Student: The target is an alpha-glucosidase C-terminal domain-containing protein from Actinomycetes, possibly just one domain: MEPRPRRSHRRHLVRTRNGTRPPPAAGRTRVPAGDDPKCYALRRTSEDGKQTALRVYNFDSGAKNVTVDLTGTGIDTRQTPKDLYDGGKGPAIKGTKYTVSLPAYGFKILEVRAR

The starting nanobody, numbered sequentially rather than by an antibody scheme, is: EVQLVESGGGLVQPGGSLRLSCAASGRTSSIGIMAWFRQAPGQEREFVAGIVIIDSITLYADSVRGRFTNSRDNSKNTLYLQMNSLRAEDTAVYYCAAGPLPRGGSLADGKNYDYWGQGTLVTVSS

Modelled complex:
Amino acid sequence: MEPRPRRSHRRHLVRTRNGTRPPPAAGRTRVPAGDDPKCYALRRTSEDGKQTALRVYNFDSGAKNVTVDLTGTGIDTRQTPKDLYDGGKGPAIKGTKYTVSLPAYGFKILEVRAR
Amino acid sequence: EVQLVESGGGLVQPGGSLRLSCAASGRTSSIGIMAWFRQAPGQEREFVAGIVIIDSITLYADSVRGRFTNSRDNSKNTLYLQMNSLRAEDTAVYYCAAGPLPRGGSLADGKNYDYWGQGTLVTVSS
């Protein structure tokens, strides 16, 4: 039987798990990636506000071109992003629509300038 | 150096469940991705499920989506695979793998994983 209190007990369970609270999700905001449920993107800003990452995921078993909408994200729409983990360059951003080619089950994490 | 140890394999009937564990130890701060792969006799190794650690995002092969759940206990550096509704075709040796965030970004590419466990056998049989 499950006579669990639902409202306040949830907060206590989070607080007592492992004796610590999980850190808050710092600066993550979903970025629209069209209607395809296999495409996902988010913007993450560091706690000091000086670093911003655009993170793009392909959940599909086939390769995809993932197009994200940068409108309202605060990301500078004229730049060439840096790939944070290999030091190379991502495709240039030349407006509010930005396309990244990803392999099956692929992802890319790009450092971008914010305005 | 990272060591990965799988556990939880065994014999189970079709429709049953198992939970696999992969404990990571050593210099685990360099790990950016972890995954489960499996290999049945006479078959190539195939991707099952993987996690991008910094976003806690799990991607699943189509053959296991909806039946398997990947999760991670950050405090213990342990990756879990909950396998439900098991079928005969799930019979395989299951391997845990770990690596840095890859250039080119595919969780299914085994070349992106520097460390591999020894494997744990899962047999689904009546």

Tutor: All structures and binding outcomes here are computed, not measured.

Student: Is S56G+A108G likely to hurt the interaction?

Tutor: Yes, predicted binding is far worse. Binder position 56 in CDR2 has no steady contact either way, but A108 in CDR3 rests against the target's Y105, which glycine hardly reaches. Losing that methyl group, or loosening the loops with glycines, may be costly.

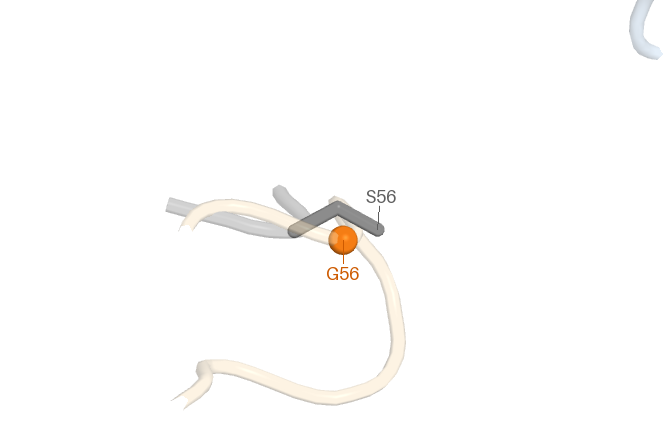
S56G, with no target residue near enough to draw; close-ups show old side chains gray, new ones orange and target residues blue. Only one of the repeated predictions is pictured each time, with dashes for its possible hydrogen bonds; only those that persist from model to model count as bonds in the text.

Student: Is I33M+R103Y predicted to bind more tightly than the starting design?

Tutor: No, it is essentially unchanged, so we keep the start. In CDR1, methionine packs on the target's F107 as isoleucine does. In CDR3, tyrosine trades arginine's contact with target D86 for L84, Y85 and a backbone hydrogen bond to I109, without net benefit.

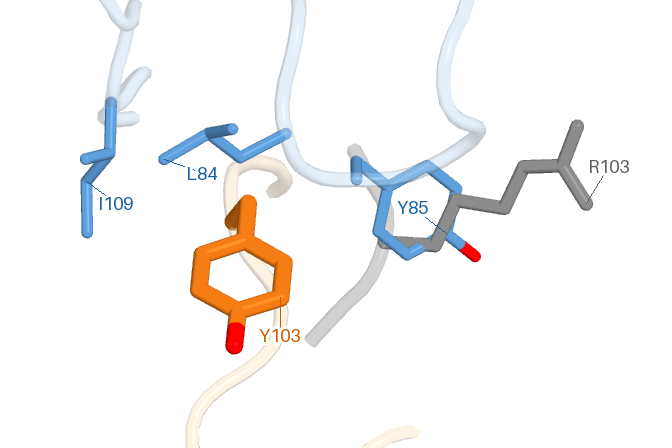
R103Y with target L84, Y85 and I109.

Student: Should D55V+I57L+G104I outperform the start?

Tutor: No, it is predicted to underperform badly, with no reliable pose. Binder D55 forms a salt bridge with target R55 and a hydrogen bond with Y57, neither possible for valine's side chain. Binder I57 lies against target Y40, Y57 and F59, while G104 grazes F107, where isoleucine might crowd. Any of these edits could be responsible.

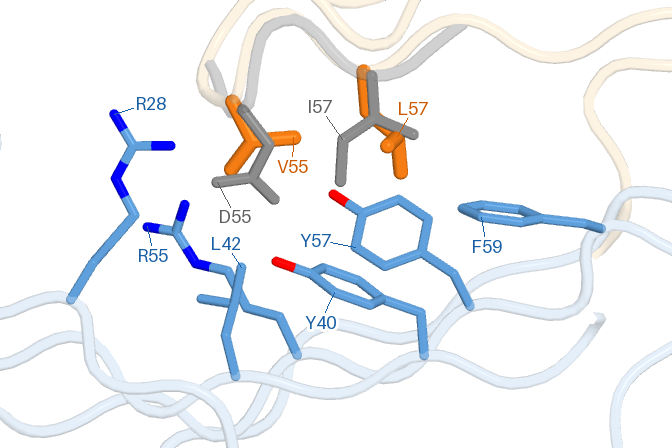
D55V+I57L on the earlier pose, near target R55, Y40, Y57 and F59.

Student: Is T58N+P102A likely to weaken binding?

Tutor: No, it should help, and this becomes the best design so far. In CDR2, N58 brushes the target's N18, and binder Y60 now packs there too. In CDR3, alanine touches target F107 less than proline does. These modest shifts don't clearly explain the gain.

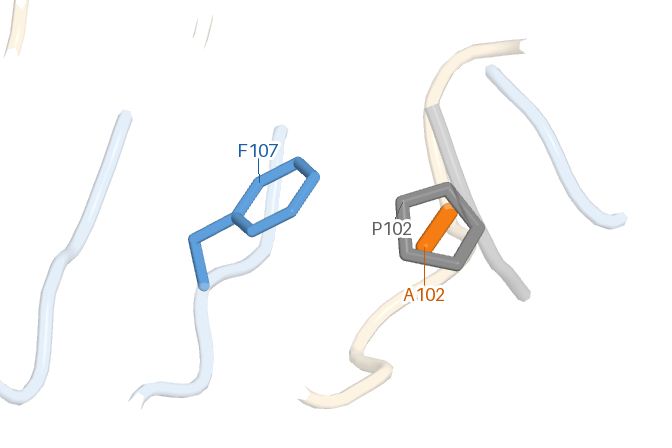
P102A beside target F107.

Student: Does V52W+G105T bind more tightly in the predictions?

Tutor: No, far more weakly, and its placement is uncertain. Binder V52 in CDR2 sits against target Y57 and F107, where tryptophan may be too large. Binder G105 makes a backbone hydrogen bond with F107, which branched threonine could disturb.

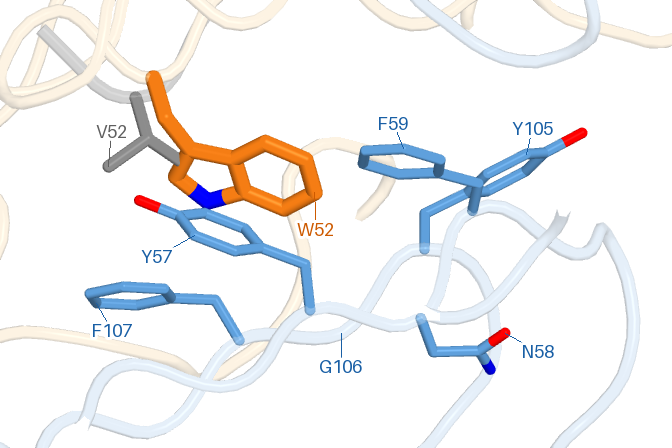
V52W among target Y57, F59, Y105 and F107.

Student: Would A102T+S106D be expected to beat the best design so far?

Tutor: No, it is expected to fall far behind, without a dependable pose. Binder A102 only grazes target F107, but S106 packs on target P103 and hydrogen-bonds to the backbone of A104. Aspartate brings a charge and lacks serine's hydroxyl donor, which may suit that loop poorly.

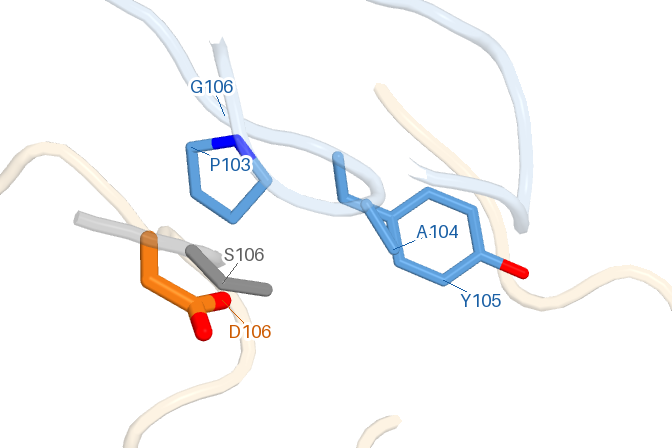
S106D beside target P103, A104 and Y105.

Student: Is L101R+S106D likely to hurt?

Tutor: Yes, severely, and no convincing complex emerges. Binder L101 in CDR3 covers target Y85, F107 and I109, a hydrophobic patch ill-suited to a charge. S106D now appears in two large losses, making it suspect, though it is never tested alone.

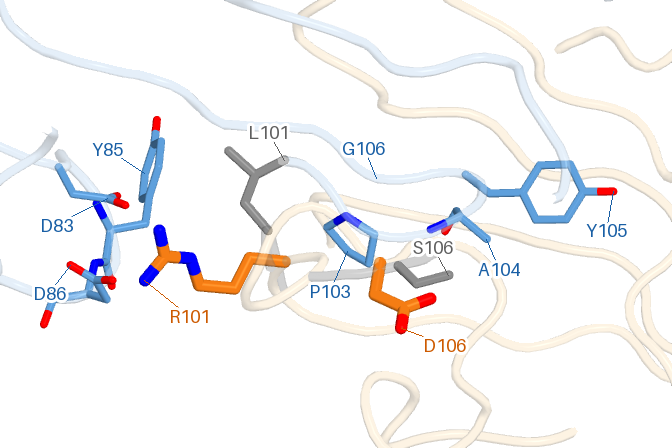
L101R+S106D on the earlier pose, near target Y85, D86, P103 and A104.

Student: Is tighter binding predicted for I57M+L101H?

Tutor: No, much weaker binding, in a shifted pose. Methionine keeps the target's three aromatics but loses P22, which binder I57 reaches in the best design so far. Histidine barely meets target Y85 and gives up F107 and I109, so lost hydrophobic packing is a plausible cause.

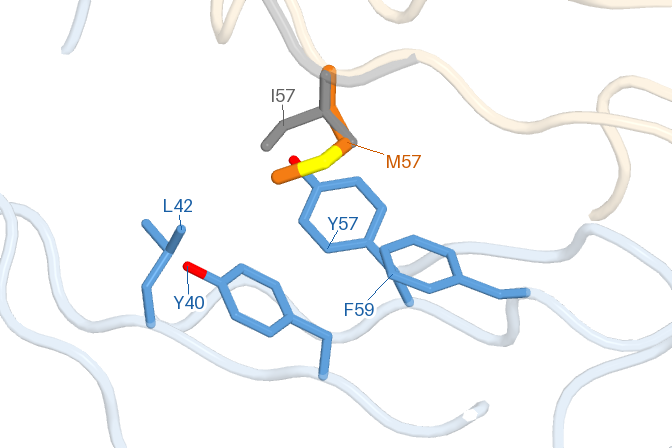
I57M with target Y40, L42, Y57 and F59.

Student: Should D55Q+S106F come out ahead?

Tutor: No, it is predicted to trail by far, with no trustworthy pose. Binder D55 now pairs with both R28 and R55 on the target, and neutral glutamine cannot form salt bridges. Phenylalanine also replaces the small hydroxyl that bonds to target A104 with a bulky ring.

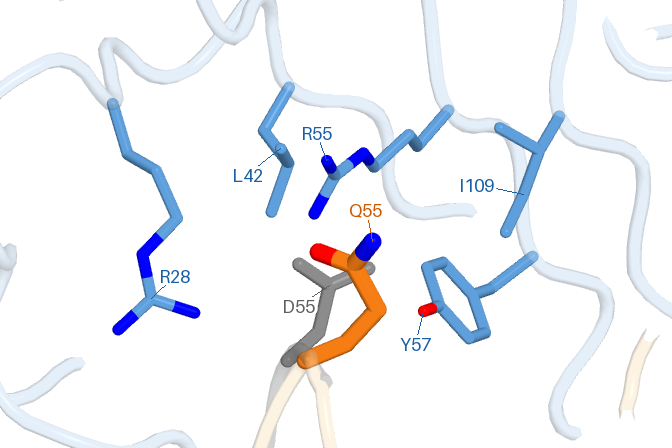
D55Q on the earlier pose, near target R28, R55 and Y57.

Student: Is I57D+R103P likely to damage the interaction?

Tutor: Yes, greatly, and the pose is unresolved. Aspartate would put a charge against the target's aromatic cluster, where binder I57 packs. Proline removes arginine's contact with target D86 and constrains the CDR3 backbone. Either could matter.

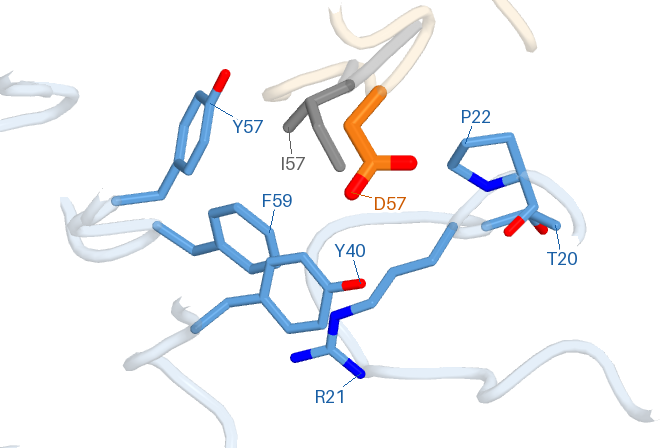
I57D on the earlier pose, near target P22, Y40, Y57 and F59.

Student: Is I54S+L101I modelled as binding more tightly?

Tutor: Yes, and both edits are kept. In CDR2, I54 merely leans on target R55, whereas serine hydrogen-bonds to it and, through its own backbone, to R44. Binder D55 switches a salt bridge from target R28 to R44. I101 loses target Y85 but still covers F107 and I109. A small polar residue plausibly suits the arginines, though the credit cannot be divided.

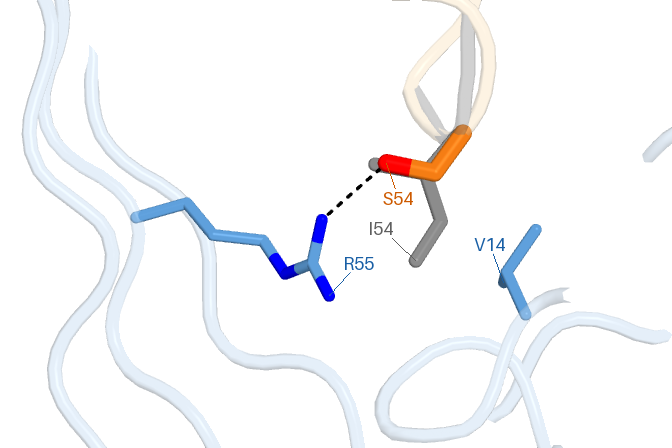
I54S with target V14 and R55.

Student: Is D55G+G104V expected to outperform that design?

Tutor: No, it is predicted to do far worse, with no credible pose. Glycine removes binder D55's salt bridges to target R44 and R55. Binder G104 now makes a backbone hydrogen bond to target Y85, and valine may not fit that turn.

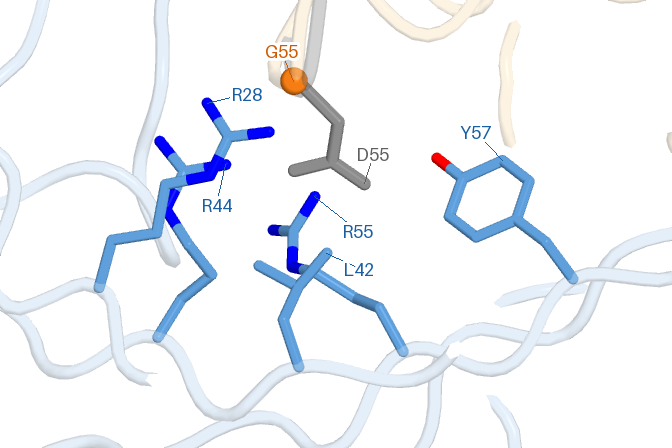
D55G on the earlier pose, near target R28, R44, R55 and Y57.

Student: Is I31L+R103S+G105S likely to hurt?

Tutor: No, it should improve binding, and all three edits carry forward. Binder position 31 in CDR1 has no steady contact before or after. R103 only skims target Y85, whereas serine packs on it and hydrogen-bonds to D83 and the backbone of I109. Binder S105 loses glycine's backbone bond to target F107 and touches lightly. Binder D55 also regains its salt bridge with target R28. S103 seems the likeliest contributor, but it isn't isolated.

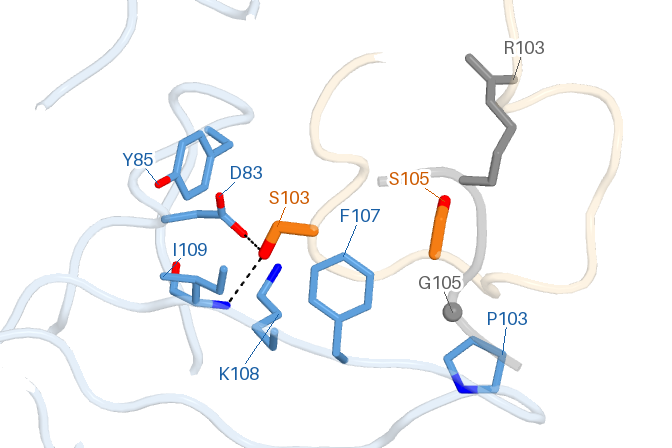
R103S+G105S with target D83, Y85, F107 and I109.

Student: Does S56G+S105G+S106G tighten predicted binding?

Tutor: No, binding is weaker and the pose moves. Binder G105 recovers the backbone bond to target F107, but G106 loses serine's bond to A104 and its packing on P103. Binder G56 loses faint contacts with target T20 and P22. Three added glycines may also make the loops too flexible.

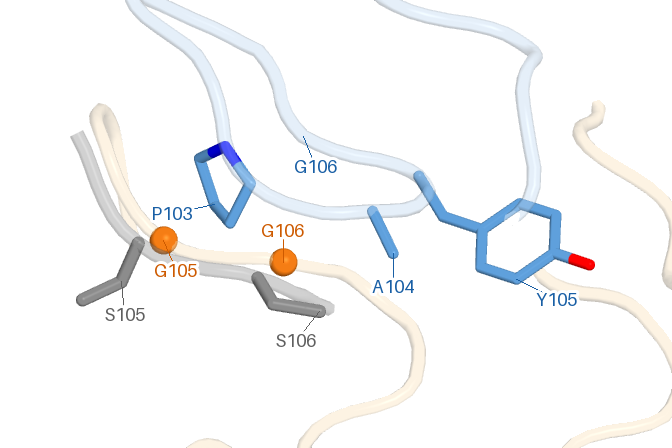
S105G+S106G beside target P103, A104, Y105 and G106.

Student: Should V52T+S54R surpass the best design so far?

Tutor: No, its predicted binding is far poorer. Threonine keeps target Y57 but loses valine's contact with F107. Arginine gives up serine's hydrogen bond to target R55 and lies against R44, where like charges probably repel.

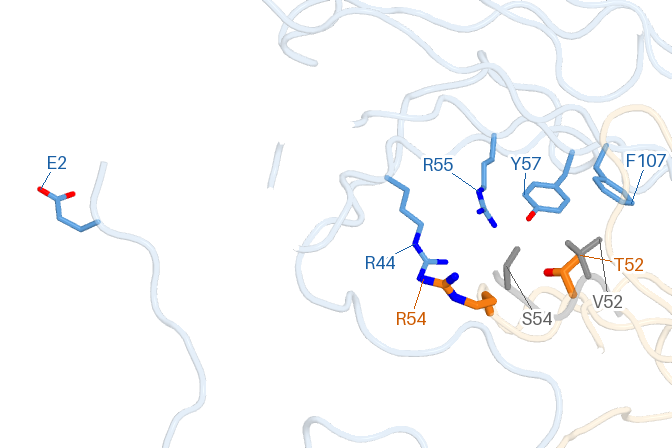
V52T+S54R with target R44, R55, Y57 and F107.

Student: Is S56A+L107V likely to hurt?

Tutor: No, the interaction probably stays about the same, so neither edit is kept. In CDR3, valine preserves leucine's packing on target F107 and its backbone bond with Y105. Alanine loses serine's faint contacts with target T20 and P22, apparently at little cost.

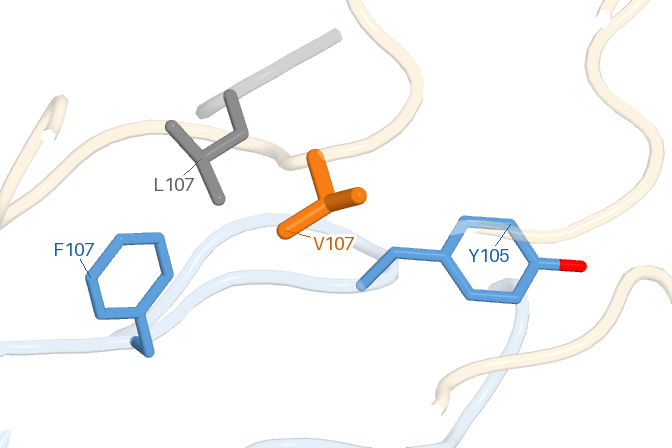
L107V with target Y105 and F107.

Student: Which design is best overall?

Tutor: The one carrying I31L+I54S+T58N+L101I+P102A+R103S+G105S, predicted to bind far better than the start, with a confidently modelled interface: EVQLVESGGGLVQPGGSLRLSCAASGRTSSLGIMAWFRQAPGQEREFVAGIVISDSINLYADSVRGRFTNSRDNSKNTLYLQMNSLRAEDTAVYYCAAGPIASGSSLADGKNYDYWGQGTLVTVSS

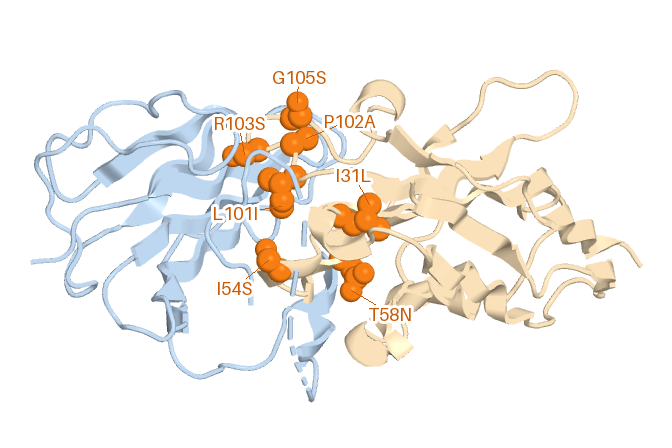
The final complex, with the target pale blue, the binder pale orange and changed side chains as orange spheres.

Student: What does this target want from a binder?

Tutor: The predictions favor hydrophobic cover for its aromatic surface and small polar groups around it, though combined edits leave each position's role an inference. Binder I33, V52, I101 and L107 surround target F107, I57 and L59 cover target Y57 and F59, and F47 and A108 meet target Y105. Methionine at 33 and valine at 107 seem tolerated.

The target's R28, R44 and R55 favor aspartate at binder position 55, with serine beside it at 54. In CDR3, S103 and S106 supply hydrogen bonds, while G104 and L107 pair backbone to backbone with target F107 and Y105.

The predictions argue against removing the charge at binder position 55, putting arginine at 54, charging 57 or 101, enlarging 52, 104 or 106, and adding several glycines to the loops.